# Side-chain changes in a minibinder against PTS lactose/cellobiose transporter subunit IIA

The target was PTS lactose/cellobiose transporter subunit IIA from Dielma fastidiosa.

Target sequence: MDLELQLKTAMKMISLSGDGRCQIQTALNYMMEGKIDAAADELNKANELIKEAHIIQTQVIQKAMAKENKESAELLFAHAQDTLMTINSEYNTAVQMMAMYQLLNARLCRLEDALFEKDK

Starting binder: SAMYAEGMRLARRLKKVLRRIEEAGGDDDDEELNDEDLALILEIMPYFDRAIANGRPKLIDDVADAL

In silico complex, binder last:
């Protein structure tokens, strides 16, 4: 595999991870607006992009084990793996934030309902 | 934009590296990356990080397409 192809493959991992991060940030913004269904949709899109990047990572690792890849591109690929793993962690955190928001919001709604009934 | 221009300058420098390696005919020898070439890769990495942080991952695709 030539050096150009190896570098472009690593760049694609990085860009797919970045695309996923854009969806994660959009989902976090929807959560702050209380739009939970829209946030969940954006997180699903982010997960699909992250899965696509993981497929590329697996293919590159398999080629490296067969000694098909040139060692000269390994520096950028290591960065691509770091980028992918960091953004995957951001995804996992965002999912937990959504669950926590849903629980807190449900408790707030019950308190607001109780207060409204009391004041009538 | 300034970030796009920065990316294209990096892509042109990387393209010169790829052309030099291709013209050397060394598909049997990858160790033709010298210290300056590796320093270029180390410059490209924080550029990609900034592109992602600014919500502009398409800039990375633009660099790849320019090679």
């Amino acid at each position: 595999m030539d050096l150009e192809l190896q570098l472009k493959t690593a760049m694609k991992m990085i860009s797919l991870s970045g695309d996923g991060r854009c969806q994660i940030q959009t989902a976090l913004n929807y959560m702050m607006e209380g739009k939970i269904d829209a946030a969940a949709d954006e997180l699903n899109k982010a997960n699909e992009l992250i899965k696509e990047a993981h497929i590329i990572q697996t293919q590159v690792i398999q080629k490296a084990m067969a000694k098909e890849n040139k060692e000269s591109a390994e520096l950028l690929f290591a960065h691509a793996q770091d980028t992918l793993m960091t953004i995957n962690s951001e995804y996992n955190t965002a999912v937990q934030m959504m669950a926590m928001y849903q629980l807190l919001n449900a408790r707030l709604c019950r308190l607001e309902d109780a207060l409204f009934e009391k004041d009538k | 934009s300034a970030m796009y221009a920065e990316g294209m300058r990096l892509a042109r420098r990387l393209k010169k590296v790829l052309r030099r390696i291709e013209e050397a005919g060394g598909d049997d020898d990858d160790e033709e990356l010298n210290d300056e070439d590796l320093a270029l890769i180390l410059e490209i990495m924080p550029y990609f990080d900034r592109a992602i942080a600014n919500g502009r991952p398409k800039l990375i695709d633009d660099v790849a397409d320019a090679l």

All structures here were modeled, so every effect on binding is a prediction and not a measurement.

## p.Ile52Val

In the starting binder, the first reference, Ile52 of helix 2 lay against target Gly18, Arg21 and Ile87. Shortening it to valine left predicted affinity about the same, and the reference stood. Val52 reached only Gly18, suggesting that the other two contacts contributed little.

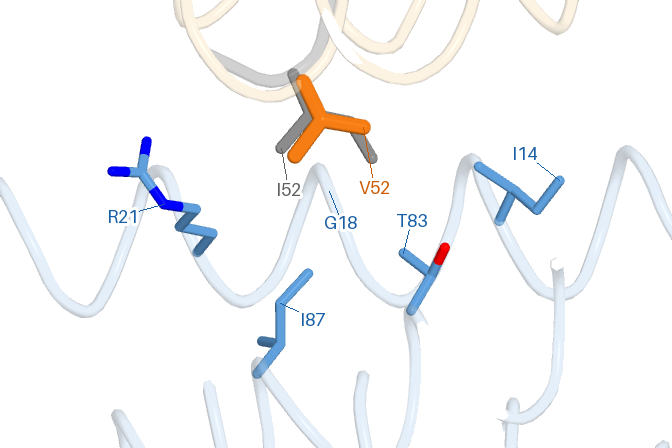
The p.Ile52Val change near target Gly18, Arg21 and Ile87, with the old side chain gray, the new one orange and target residues blue. In every panel, a dashed line is a polar contact in that particular model; the description keeps to bonds found in a majority of the models.

## p.Leu42Gln

Binder Leu42, in helix 2, rested on target Leu75. With glutamine there, predicted binding was far stronger, and this mutant became the reference. Gln42 only grazed Leu75, so the contacts did not explain the gain. A polar amide may suit a partly exposed position better than leucine.

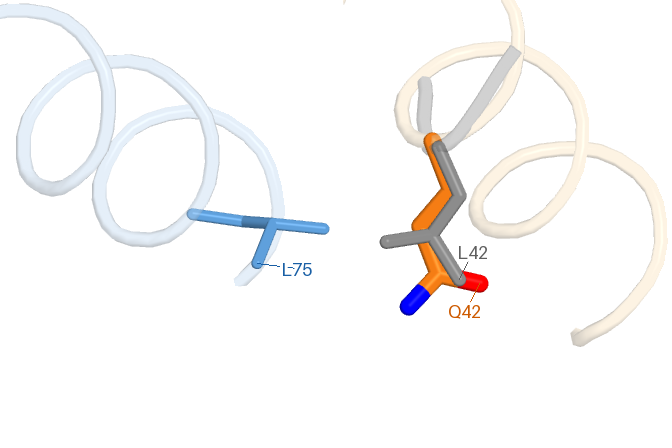
The p.Leu42Gln change beside target Leu75.

## p.Asp29Glu and p.Ala64Gln

The binder's loop residue Asp29 brushed target Lys70, and Ala64 in helix 3 sat against target Met11. The mutant came out behind in the prediction and was dropped. Glu29 had no lasting contact. Gln64 kept Met11 and added packing and a backbone hydrogen bond with target Lys8, but binder Asp61 lost its salt bridge to target Lys12. That loss may have outweighed the additions.

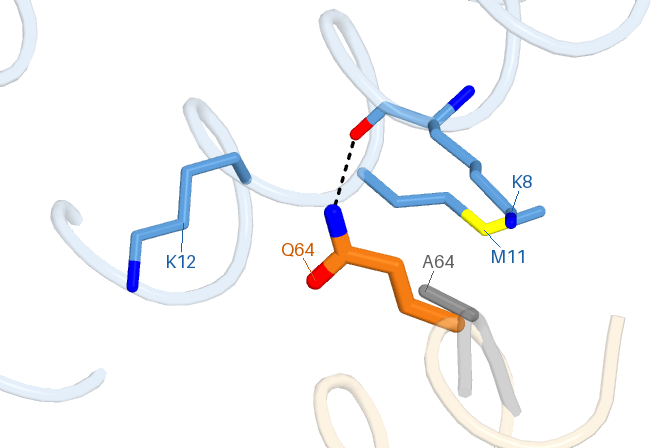
The p.Ala64Gln change with target Lys8, Met11 and Lys12.

## p.Arg12Ser and p.Met45Ile

Binder Arg12, in helix 1, had no consistent target partner, while Met45 in helix 2 touched target Leu75 and His79. Predicted affinity decreased sharply, and the reference was retained. The mutant could not be placed reliably on the target. Serine and isoleucine both favor helices less than the residues they replaced, but this mutant could not separate their effects.

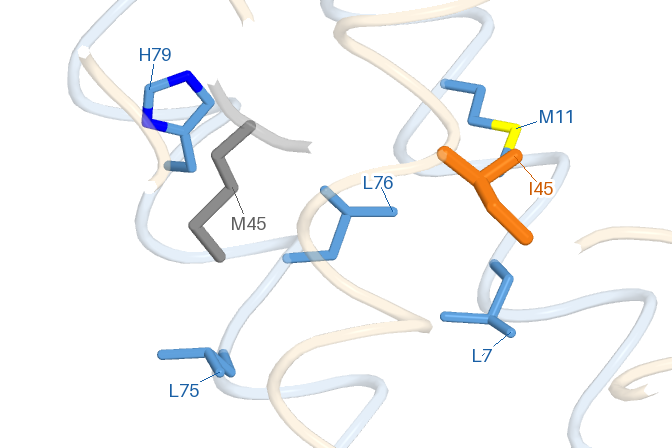
The p.Met45Ile change, overlaid on the reference pose near target Leu75, Leu76 and His79.

## p.Ile21Leu and p.Phe48Tyr

In the binder, Ile21 of helix 1 skimmed target Leu3, and Phe48 of helix 2 nestled against target Met11, Ile14 and Leu76. The pair was predicted to weaken binding greatly and was discarded. Both new residues kept those partners. Binder Lys58 gained a salt bridge to target Asp19, but the Asp61 bridge to target Lys12 and the Val63 contact with target Met11 disappeared. Tyrosine's hydroxyl may have fitted poorly among nonpolar groups, though Leu21 could also have contributed.

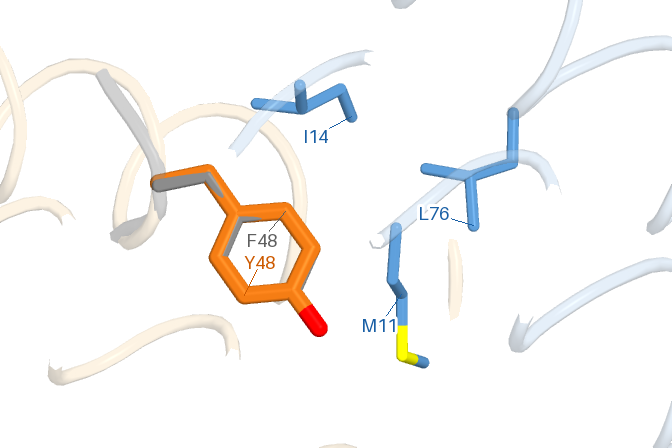
The p.Phe48Tyr change against target Met11, Ile14 and Leu76.

## p.Phe48Leu and p.Ala64Glu

Binder Phe48 and Ala64 both touched target Met11, with Phe48 also reaching Ile14 and Leu76. This mutant came out far behind in the prediction, leaving the reference in place. Leu48 retained only target Ile14, and Glu64 lay against target Lys8 instead of Met11. Removing hydrophobic cover from Met11 at both positions was a plausible cause.

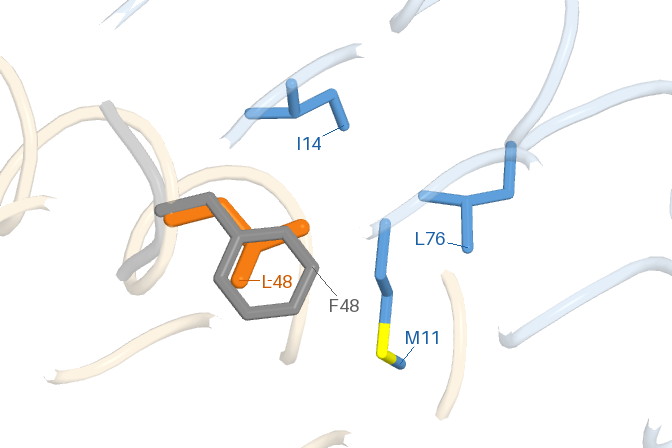
The p.Phe48Leu change with target Met11, Ile14 and Leu76.

## p.Ala5Glu and p.Met45Ile

Binder Ala5, in helix 1, made no regular target contact, and Met45 lay on target Leu75 and His79. Predicted affinity increased, so both changes joined p.Leu42Gln in the new reference. Glu5 stayed clear of the target, and Ile45 kept only His79, which left the gain unexplained by contacts. Glutamate near a helix's amino end can stabilize it, but neither change was isolated. Isoleucine's tolerance here cast suspicion on Ser12 in the earlier pairing.

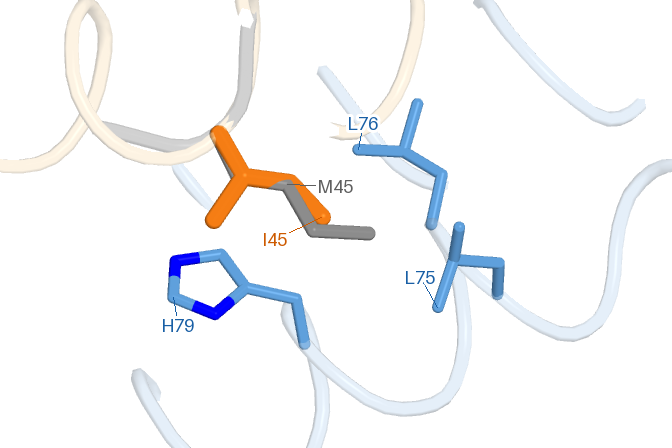
The p.Met45Ile change beside target Leu75, Leu76 and His79.

## p.Ile52Val and p.Leu67Phe

Binder Ile52 now touched only target Gly18, and the terminal Leu67 leaned on target Lys8 and Met11. Predicted binding was much weaker, and neither change was kept. Val52 held Gly18 and added a backbone hydrogen bond to target Arg21. Phe67 kept leucine's partners, reached target Glu4 and formed a backbone hydrogen bond with Lys8, while binder Pro57 gained target Ser15. These additions did not explain the decline. Since valine alone had been neutral in the starting binder, the bulky Phe67 was the likelier cause.

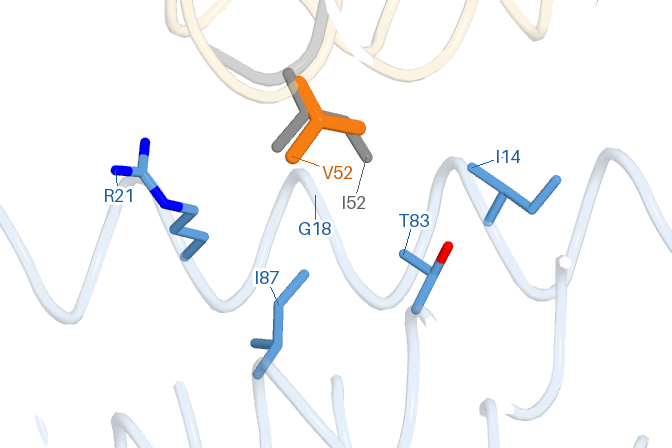
The p.Ile52Val change near target Gly18, Arg21 and Ile87.

## p.Leu14Met and p.Ala53Asp

Binder Leu14, in helix 1, met target Leu7, and Ala53 in helix 2 lightly touched target Arg21. Together the changes were predicted to impair binding severely, and the reference stood. No dependable binding arrangement emerged. Flexible methionine may have replaced leucine poorly, or aspartate may have unsettled helix 2.

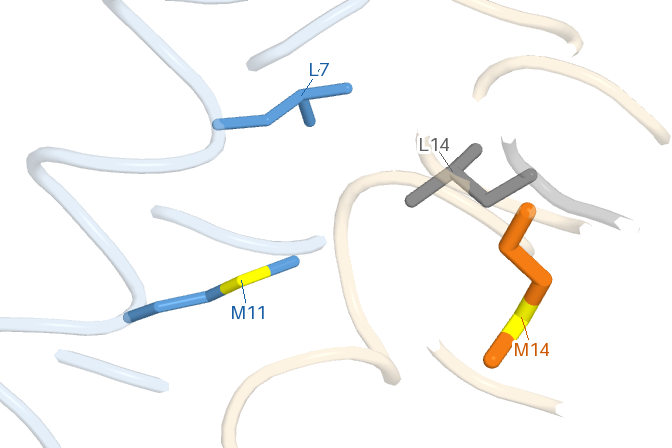
The p.Leu14Met change, overlaid on the reference pose near target Leu7 and Met11.

## p.Leu14Val

This mutant altered only binder Leu14, the partner of target Leu7. Predicted affinity decreased steeply, so leucine stayed. The model again found no trustworthy placement. Valine is shorter and less suited to helices, and this result, alongside the methionine mutant, suggested that leucine's particular shape mattered.

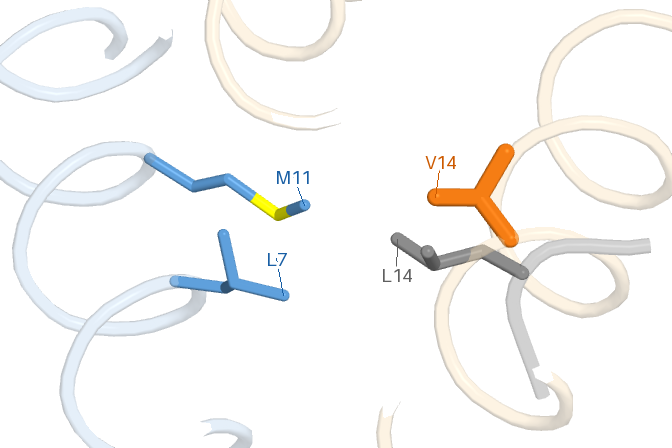
The p.Leu14Val change, overlaid on the reference pose beside target Leu7 and Met11.

## p.Asp30Gln and p.Ile52Phe

The binder's loop residue Asp30 hydrogen-bonded to the backbone of target Glu71 despite their like charges, and Ile52 covered target Gly18. Predicted binding was far weaker, and the pair was set aside. Gln30 lost the bond and merely brushed target Lys70. Phe52 spread across target Ser17, Gly18, Arg21, Thr83 and Ile87, and Ile45 gained target Leu75. However, binder Leu33, Phe48 and Asp61 lost target Leu3, Ile14 and Lys12, respectively. The larger ring may have shifted the binder, or the loop may have lost an anchor.

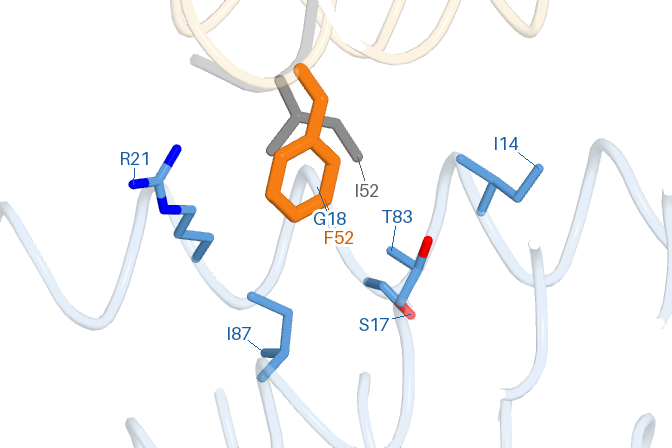
The p.Ile52Phe change among target Ser17, Gly18, Arg21, Thr83 and Ile87.

## p.Ile45Asn

Binder Ile45 rested against target His79. Asparagine was predicted to weaken binding substantially and was not adopted. Asn45 still touched His79, but binder Leu33 lost target Leu3, and Asp61 no longer sat near the like-charged target Asp19. A short polar side chain probably replaced hydrophobic packing poorly, and asparagine also disfavors helices.

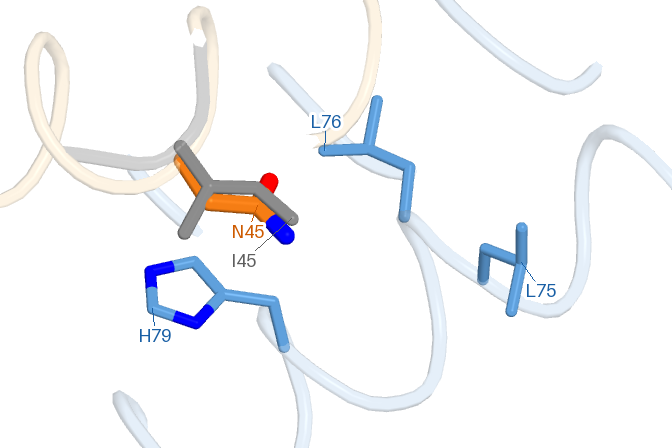
The p.Ile45Asn change near target Leu75, Leu76 and His79.

## p.Leu18Gln and p.Ile21Met

On binder helix 1, Leu18 contacted target Leu3 and Glu4, while Ile21 just reached Leu3. The mutant fell far behind in the prediction, and the reference was unchanged. Its position on the target was uncertain. Polar Gln18 may have disrupted a hydrophobic contact, although Met21 could not be excluded.

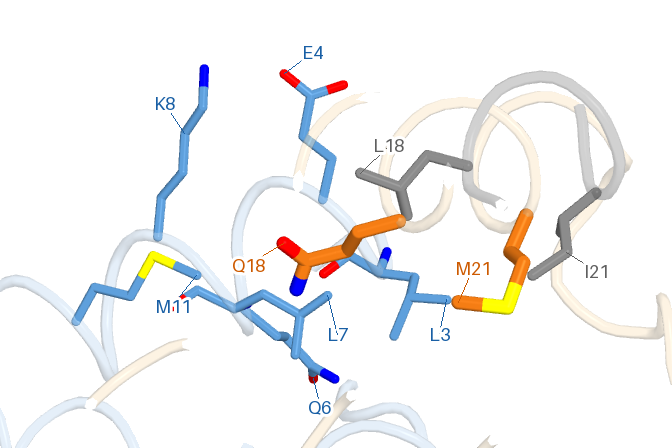
The p.Leu18Gln and p.Ile21Met changes, overlaid on the reference pose near target Leu3, Glu4 and Leu7.

## p.Asp30Glu and p.Ile45Gln

Binder Asp30 bonded to the backbone of target Glu71, and Ile45 touched target His79. The changes were predicted to impair binding and were not carried forward. Glu30 lay against Glu71, keeping the like charge nearby without the hydrogen bond. Gln45 retained His79 and bonded to the backbone of target Leu75. Binder Leu33 lost target Leu3, Ile41 lost Leu75, and Asp61 moved away from target Asp19. Uncompensated repulsion or another polar residue at 45 could have been responsible.

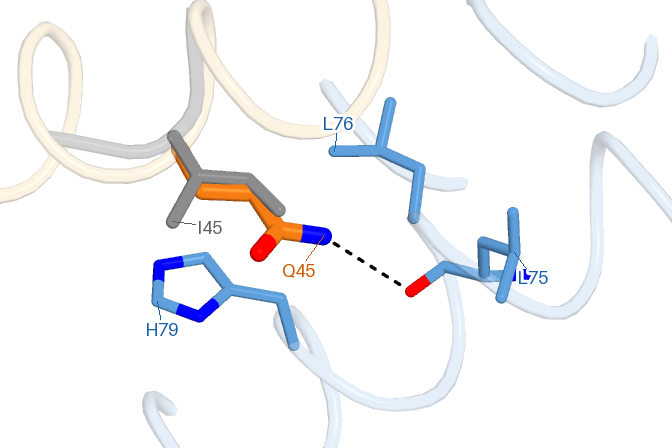
The p.Ile45Gln change with target Leu75, Leu76 and His79.

## p.Ile21Trp

Binder Ile21 had only marginal contact with target Leu3. With tryptophan, predicted affinity decreased, so isoleucine remained. Trp21 reached target Lys70 instead, and binder Ile41 lost target Leu75. The large indole may have nudged the binder out of a better fit.

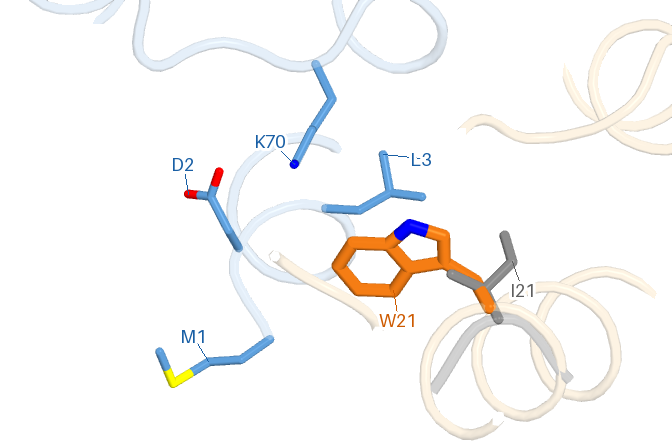
The p.Ile21Trp change near target Leu3 and Lys70.

## p.Leu18Phe and p.Leu38Ala

Binder Leu18 lay against target Leu3 and Glu4, and Leu38 in helix 2 grazed target Leu75. Predicted binding was weaker, and the reference held. Phe18 added target Leu7, Ala38 made no persistent contact, and binder Ile45 gained Leu75. The contacts gave no clear explanation, though crowding at 18 or lost packing at 38 was possible.

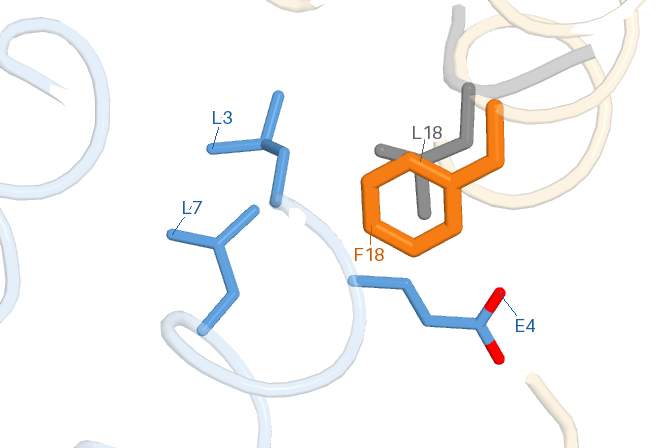
The p.Leu18Phe change against target Leu3, Glu4 and Leu7.

## The resulting design

The best design carried p.Ala5Glu, p.Leu42Gln and p.Met45Ile. It came out far ahead of the starting binder in the prediction, with a confidently modeled interface.

Final binder: SAMYEEGMRLARRLKKVLRRIEEAGGDDDDEELNDEDLALIQEIIPYFDRAIANGRPKLIDDVADAL

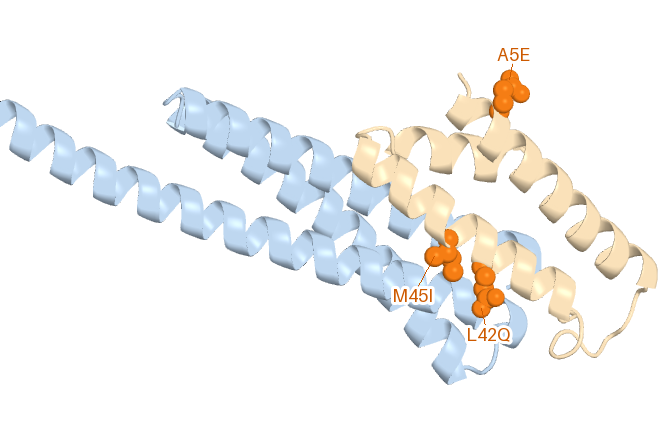
The final complex, with the target pale blue, the binder pale orange and the changed side chains as orange spheres.

## What the predictions favored

The predictions favored a hydrophobic center, with binder Phe48 against target Met11, Ile14 and Leu76, and binder Ile60, Val63, Ala64 and Leu67 also covering Met11. Binder helix 1 fared best with Leu14 on target Leu7 and Leu18 on target Leu3 and Glu4. On helix 2, they favored polar glutamine at 42, nonpolar isoleucine at 45 against target His79, and a modest aliphatic residue at 52 over target Gly18.

The preferred design also held polar links from binder Asp30 to the backbone of target Glu71, Asp49 to target His79, Lys58 to target Asp19, and Asp61 to target Lys12 and Ser15. Of these binder residues, only Asp30 was varied, and never alone.

The clearest changes to avoid were valine at 14, asparagine at 45 and tryptophan at 21, each tested singly. Paired changes also argued, less firmly, against replacing Phe48, enlarging Ala64, or putting phenylalanine at 18, 52 or 67. Extra contacts from larger side chains repeatedly failed to improve predicted binding.